User: The target is the UPF0102 protein CMM_1377: MTREQDLGRRGEEIAAQHLIGRGYTLVERNWRCREGEIDLVMTHAGTTVLVEVKTRAGLGYGHPLEAVTRAKASRLRVLAGLWCQAHPDRRGPVRIDVVGVLWPRGGQPSVEVVRSAC

The starting nanobody is: EVQLVESGGGVVQPGRSLRLSCAASGFTFGFYALHWVRQAPGKGLEWIGNIFGNGNTYYNPSLKSLVTISRDDSTNTLYLQMNSLRAEDTAIYYCARLPFFDLNSPDNYWGKGTLVTVSS

Structure prediction before any mutation:
Amino acid sequence: MTREQDLGRRGEEIAAQHLIGRGYTLVERNWRCREGEIDLVMTHAGTTVLVEVKTRAGLGYGHPLEAVTRAKASRLRVLAGLWCQAHPDRRGPVRIDVVGVLWPRGGQPSVEVVRSAC
Amino acid sequence: EVQLVESGGGVVQPGRSLRLSCAASGFTFGFYALHWVRQAPGKGLEWIGNIFGNGNTYYNPSLKSLVTISRDDSTNTLYLQMNSLRAEDTAIYYCARLPFFDLNSPDNYWGKGTLVTVSS
């Protein structure tokens, strides 16, 4: 496992616990299909929430965490449809949230949530 | 509607302290990191620092000893405490919501700014 893969996995767990503490319910982690992967699938106030998690170790880089592009947003919406097809017992609105996790080495994580990012 | 309204600017003598406020509305205050950024006359934007919902702060290293950022979740207010002010601290001070520190995001929101003039 690379350092980046380990940081990403740890960041996803931090994001999940953060959202659970804010009233989200975890449905599934790392849902995969031929078209891609959804980091977290959750529910909040009757809405199915697809969560993209971005994790970084520090600020001040020349490469800040990137916002979700239009192409990435379209991809996430396609994955939302595929997830719904795979879970026909679930109905209702779908939303995409993006969570940023800043976790410096040896420090406490800081979490930011952008709701309805797509 | 997301709104960020700065206040507390004005003319202040060198060596004094000043606290700026930013009233936030139209979004879940604890979900977003909030930033202070300043622009001195004729200069580009200079990032001062930010604060996350959990209270963790990060600062521009060149300003770290001079400023403190805090938040009051009960009033949805962001603060910038500035100490030992100097003439070079004269600037328009902005609060901003810059998700993931991405200056090009369509989700960025800026206040109108508050002017601080440090002058004898």

Where do they meet?

Model: Numbering each chain sequentially, the binder's three CDR loops cover target strands bearing Val98, Leu102 and Ser110 through Arg115, flanked by target Arg22 on a helix and Leu59 on a loop. Every structure and effect here is predicted, and none is measured.

User: How does Tyr32Leu with Pro99Tyr and Ser105Val fare?

Model: Binder Tyr32 (CDR1) and Pro99 (CDR3) rest on target Val114, while binder Ser105 (CDR3) has no steady partner. The mutant ranks far worse, with no reliable pose. Reshaping both sides of that valine may spoil the fit.

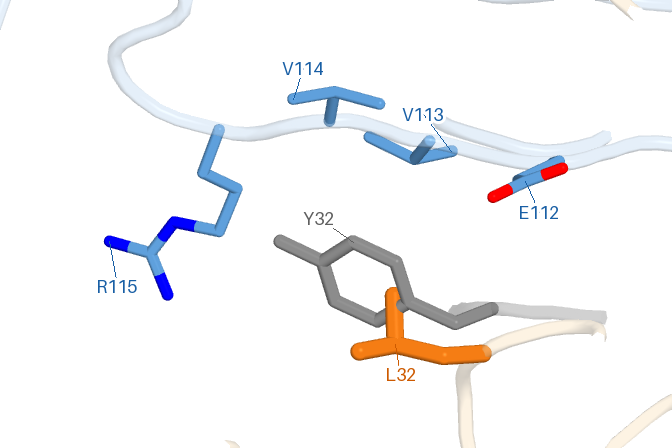
Tyr32Leu near target Val113 and Val114, with the old side chain gray, the new orange and target residues blue. Throughout, dashed lines are the polar contacts of just the one model drawn; a bond that most other predictions lack is treated as absent in the text.

User: What about Phe52His and Tyr58Met?

Model: Both CDR2 rings touch target Leu102 and Ser110; Phe52 also covers target Val111 and Glu112, and Tyr58 target Leu59. The calculation strongly disfavors the pair. No clear placement emerges, perhaps because the leucines lose broad nonpolar cover.

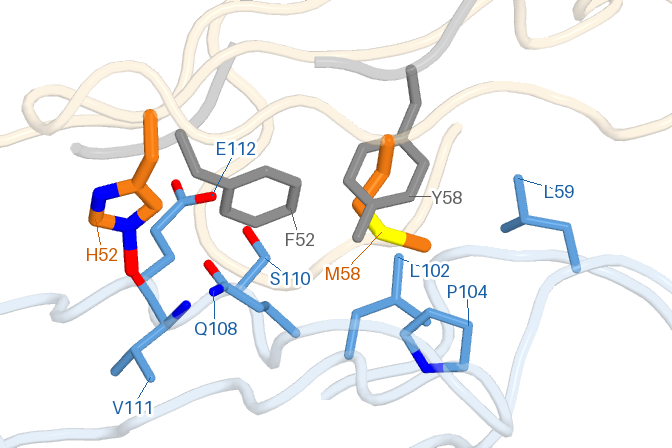
Phe52His and Tyr58Met near target Leu59, Leu102 and Ser110.

User: And Tyr32Ser, Pro99Asn and Asp102Arg?

Model: The first two replace the partners of target Val114; CDR3's Asp102 only grazes target Leu65 through Ala67. By the model, binding is far less likely, and the pose is uncertain. Small polar groups probably suit the valine poorly.

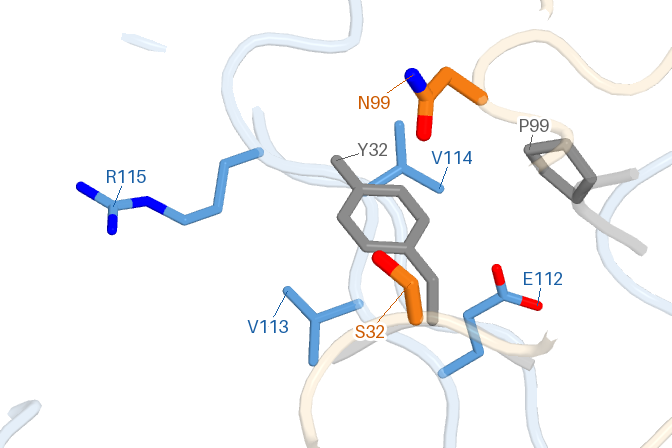
Tyr32Ser and Pro99Asn near target Val114.

User: What do Phe31Asp and Asp107Phe do?

Model: CDR1's Phe31 lies against target Arg22, Val113 and Arg115, and CDR3's Asp107 brushes target Val114. This mutant is predicted to bind far more tightly and becomes the current lead. Asp31 forms salt bridges with both arginines and keeps a backbone hydrogen bond to target Val113, while Phe107 meets target Ala117. The pose shifts, bringing binder Phe100 onto target Arg56, Leu59 and Val101. Charge pairing and nonpolar packing could each contribute.

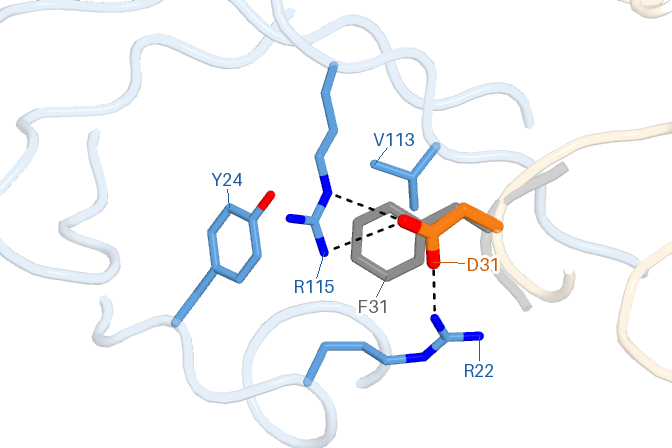
Phe31Asp near target Arg22, Val113 and Arg115.

User: From there, what about Asp31Met, Phe52Thr and Asn54His?

Model: Asp31 pairs with those arginines, Phe52 covers target Leu102, and CDR2's Asn54 hydrogen-bonds to target Pro109 and Ser110. The swaps are predicted to be very damaging. No dependable pose remains, plausibly because two loops lose contacts at once.

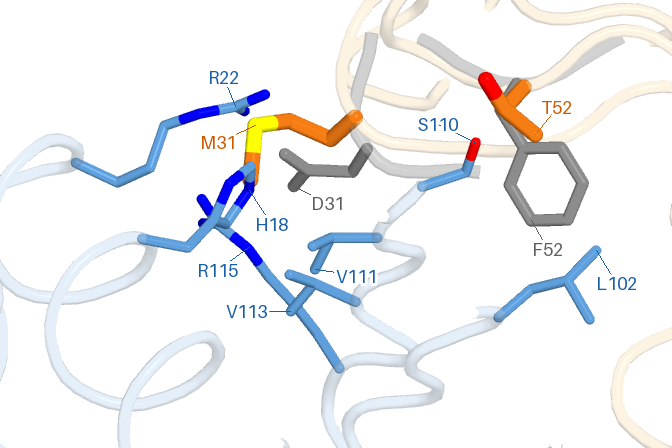
Asp31Met and Phe52Thr, overlaid on the earlier pose, near target Arg22, Leu102 and Arg115.

User: How about Asn104Asp with Phe107Asp?

Model: In CDR3, Asn104 touches target Ala67 and Val68, and Phe107 target Ala117. This ranks far worse. In a shifted pose, Asp104 has no steady partner and Asp107 only skims target Val114. Acids probably suit these nonpolar patches badly.

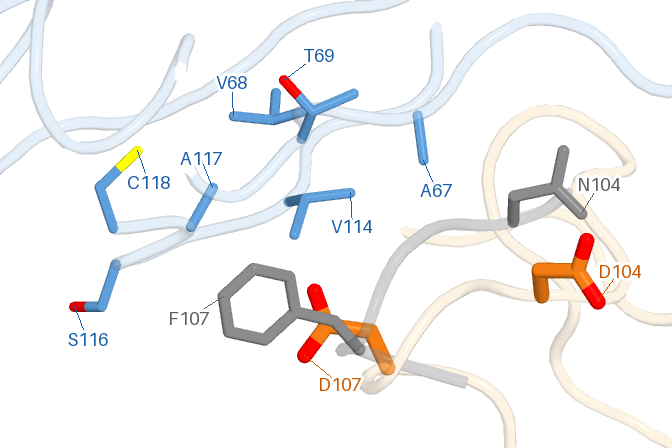
Asn104Asp and Phe107Asp near target Ala67, Val68 and Ala117.

User: And Gly30Ser, Leu103Ile and Phe107Asp?

Model: The backbone of CDR1's Gly30 hydrogen-bonds to target Arg22, CDR3's Leu103 leans on target Tyr61, and Phe107 on target Ala117. Predicted binding is weaker. The binder moves, with Ser30 grazing the arginine, Ile103 on target Leu65 and Asp107 on target Val114. These contacts may be poor replacements.

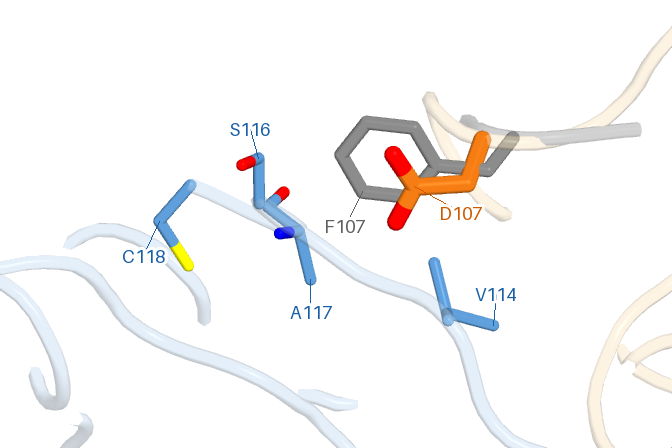
Phe107Asp near target Val114 and Ala117.

User: What about just Leu103Ile and Phe107Asp?

Model: The old partners are again target Tyr61 and Ala117. The calculation disfavors this too. The pose shifts and neither new residue holds a contact, suggesting the previous decline does not require Gly30Ser.

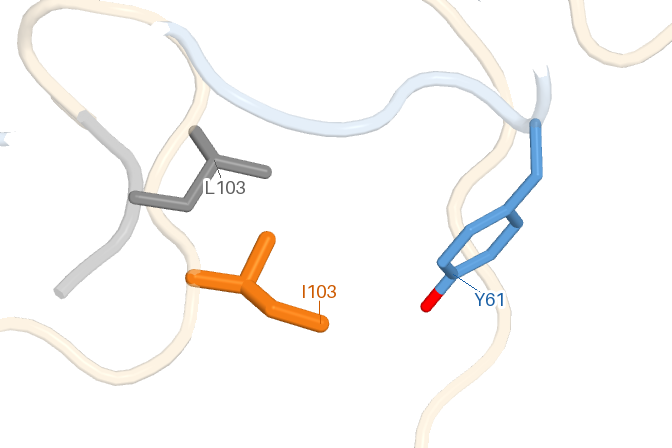
Leu103Ile near target Tyr61, with the old binder overlaid on the new pose.

User: And Gly30Ser, Asn104Gly and Phe107Asp?

Model: The originals touch target Arg22, Ala67 with Val68, and Ala117, respectively. The mutant ranks worse. Ser30 adds a hydrogen bond to the arginine, but the pose shifts, Gly104 disengages and Asp107 makes only glancing contact. Every mutant removing Phe107 falls behind, which implicates the ring without isolating it.

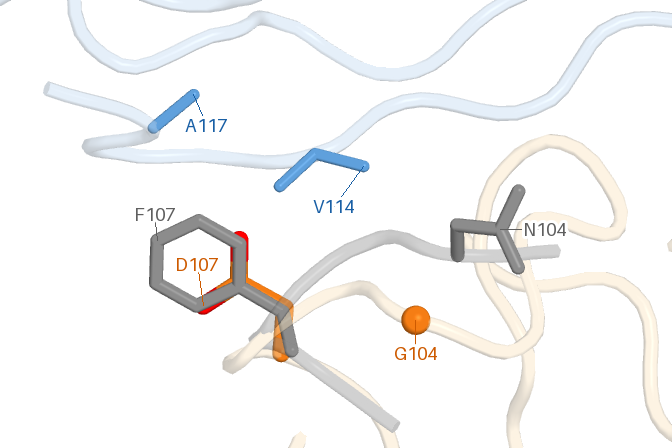
Asn104Gly and Phe107Asp near target Val114 and Ala117, with the old binder overlaid on the new pose.

User: What happens with Tyr32Phe and Phe101Met?

Model: Tyr32 touches target Val114 and hydrogen-bonds to target Arg115's backbone; CDR3's Phe101 sits on target Lys54, Val98, Gly100 and Val114. Predicted binding is far weaker, with no settled pose. The lost hydroxyl, the lost ring or both may be responsible.

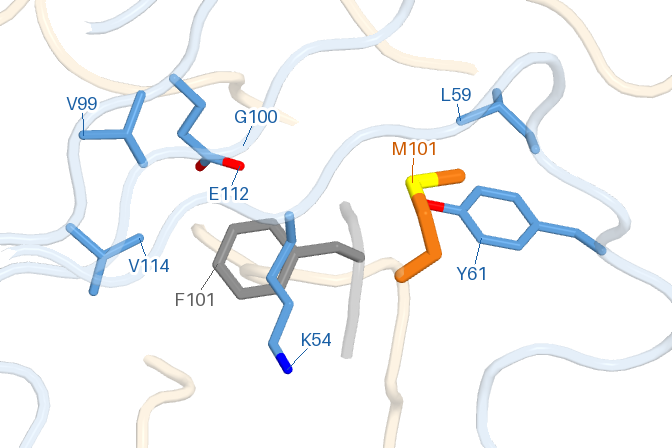
Phe101Met, overlaid on the earlier pose, near target Lys54, Gly100 and Val114.

User: And with Tyr58His and Phe100Leu?

Model: Both rings contact target Leu59 and Leu102, and CDR3's Phe100 also spans target Arg56, Gly100, Val101 and Glu112. The calculation strongly disfavors the swaps. In an altered pose, His58 keeps only target Leu102, and Leu100 moves to target Ala67 and Val98. Smaller side chains probably cannot fill the same space.

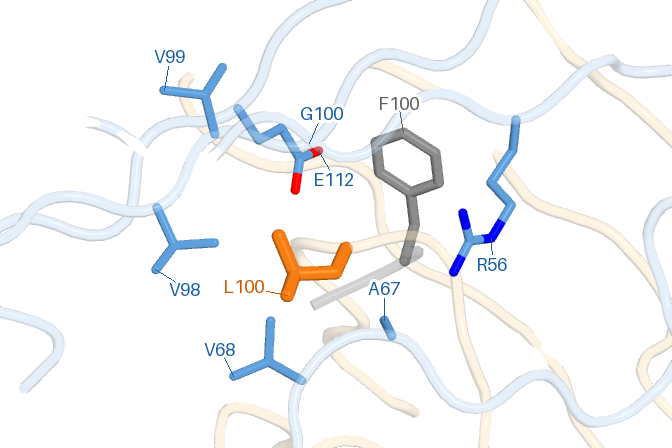
Phe100Leu near target Arg56, Ala67 and Val98.

User: What of Thr28Ala and Gly30Ser?

Model: CDR1's Thr28 lightly touches target Arg22 and Arg115, and Gly30's backbone bonds to the former. The pair is predicted to be tolerated, ranking about level, so the current lead stays. Ala28 remains peripheral and Ser30 hydrogen-bonds to target Arg22, so little seems to change.

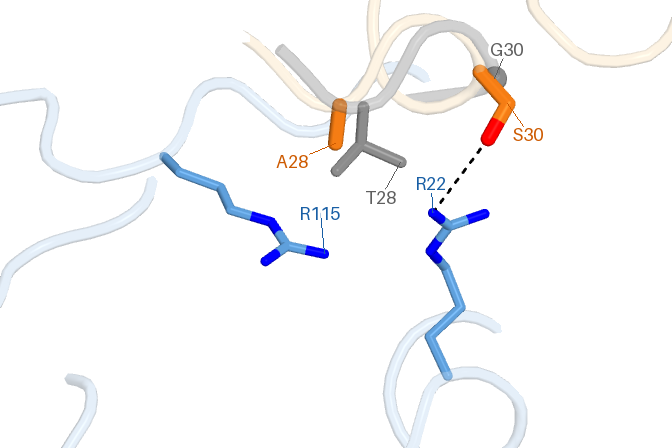
Thr28Ala and Gly30Ser near target Arg22 and Arg115.

User: How about Gly30Asp, Asp31Ala and Asn50Leu?

Model: Gly30 bonds to target Arg22, Asp31 bridges target Arg22 and Arg115, and CDR2's Asn50 scarcely reaches target Leu59 and Tyr61. The mutant ranks better and becomes the current lead. Asp30 takes over the salt bridge to target Arg22, Ala31 keeps the backbone bond to target Val113, and Leu50 settles against target Leu59. The relocated acid and added nonpolar contact may together outweigh the lost bridge to target Arg115.

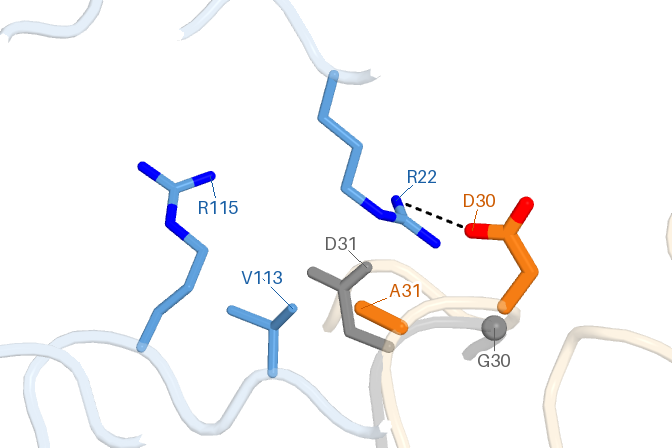
Gly30Asp and Asp31Ala near target Arg22, Val113 and Arg115.

User: From there, what do Tyr32Arg and Phe101Pro do?

Model: Tyr32 contacts target Val113 through Arg115, and Phe101 covers the patch around target Val98. Binding is far less likely by the model, which finds no convincing pose. Losing both rings probably exposes the valines, and proline may distort CDR3.

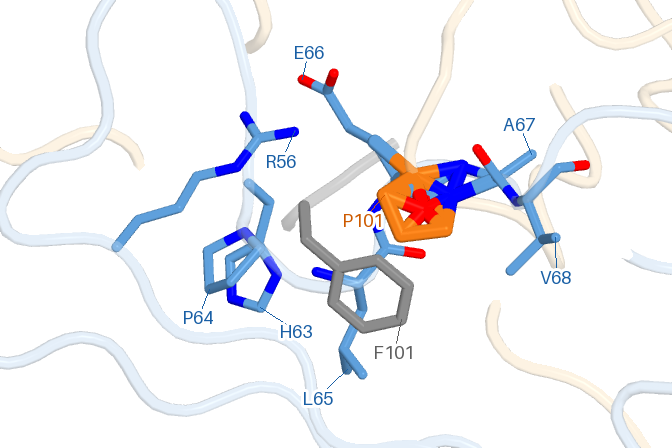
Phe101Pro near target Pro64, Leu65 and Glu66.

User: And Tyr32His, Phe101Arg and Leu103Ile?

Model: These replace the same two rings and the partner of target Tyr61. The mutant ranks far worse. The binder shifts: His32 hydrogen-bonds to target Val113's backbone, Arg101 meets target His63 and Glu66, and Ile103 loses contact. A new salt bridge to that glutamate apparently cannot replace the lost packing.

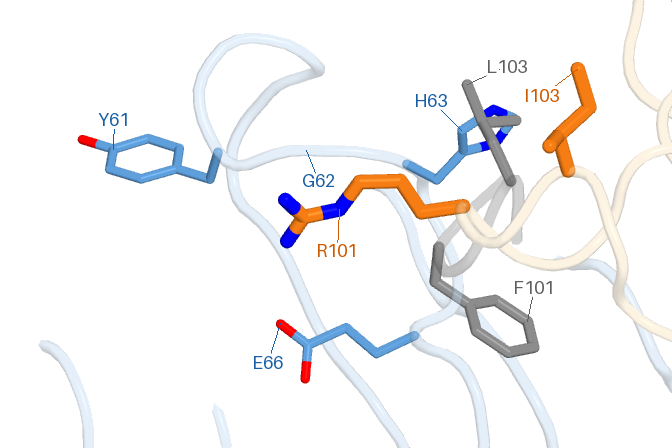
Phe101Arg and Leu103Ile near target Tyr61, His63 and Glu66, with the old binder overlaid on the new pose.

User: What about Phe52Thr with Asn104Arg?

Model: Phe52 covers target Leu102 and Ser110 through Glu112, while Asn104 now touches target Glu66. The pair is predicted to be very damaging, leaving no trustworthy pose. Threonine may be too small here, though the arginine could also contribute.

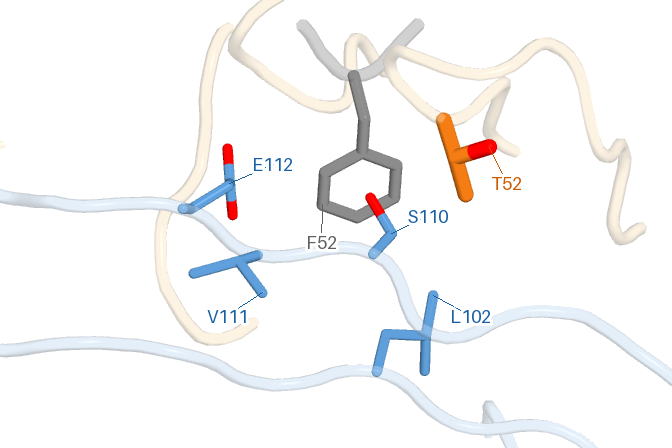
Phe52Thr near target Leu102, Ser110 and Glu112.

User: And Asp30Ser with Asn104Pro?

Model: Asp30 pairs with target Arg22, and Asn104 rests on target Glu66. Predicted binding is far weaker. Ser30 has no steady partner, Pro104 grazes target Ala73 and Ala117, and CDR1 loses hydrogen bonds to target Glu112, Val113 and Arg115. Serine is tolerated beside binder Asp31, so the cause may be losing CDR1's remaining acid, stiffening CDR3, or both.

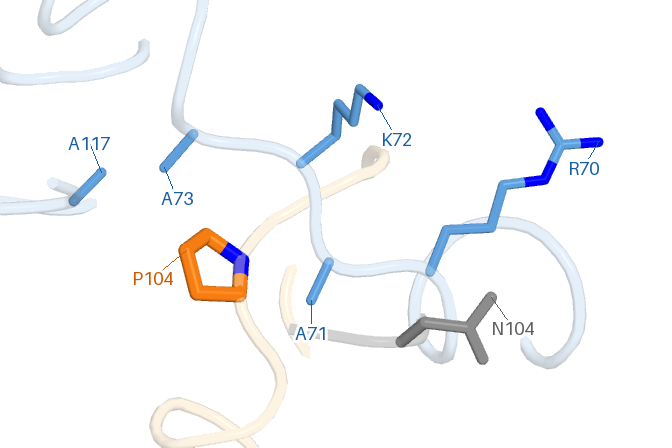
Asn104Pro near target Ala73 and Ala117, with the old binder overlaid on the new pose.

User: Which design ranks best overall?

Model: The one carrying Gly30Asp, Phe31Ala, Asn50Leu and Asp107Phe relative to the start: EVQLVESGGGVVQPGRSLRLSCAASGFTFDAYALHWVRQAPGKGLEWIGLIFGNGNTYYNPSLKSLVTISRDDSTNTLYLQMNSLRAEDTAIYYCARLPFFDLNSPFNYWGKGTLVTVSS

It ranks far better than the start, with a moderately confident predicted interface.

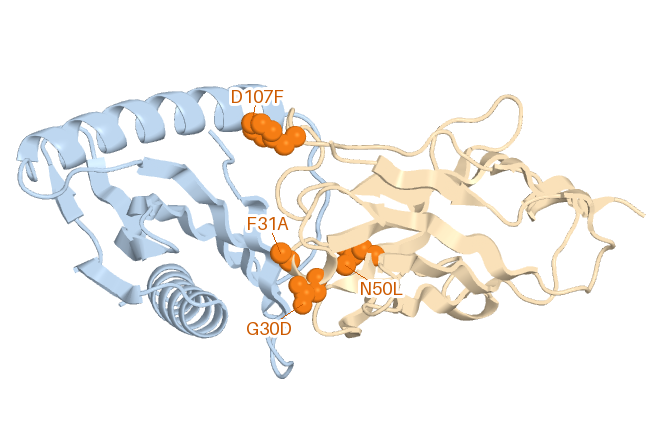
The final complex, target pale blue and binder pale orange, with side chains that differ from the start as orange spheres.

User: What does this target want from a binder?

Model: The predictions favor aromatic cover over the target's strands and neighboring loops, from binder Tyr32, Phe52, Tyr58, Phe100 and Phe101. They also favor an acid at binder position 30 or 31 facing target Arg22, CDR1 backbone bonds to target Glu112 and Val113, and nonpolar side chains at binder positions 50 and 107 against target Leu59 and Ala117. They disfavor shrinking or charging those rings, removing CDR1's acid, and prolines at binder positions 101 or 104. Because the swaps come in groups, each single-position preference remains an inference.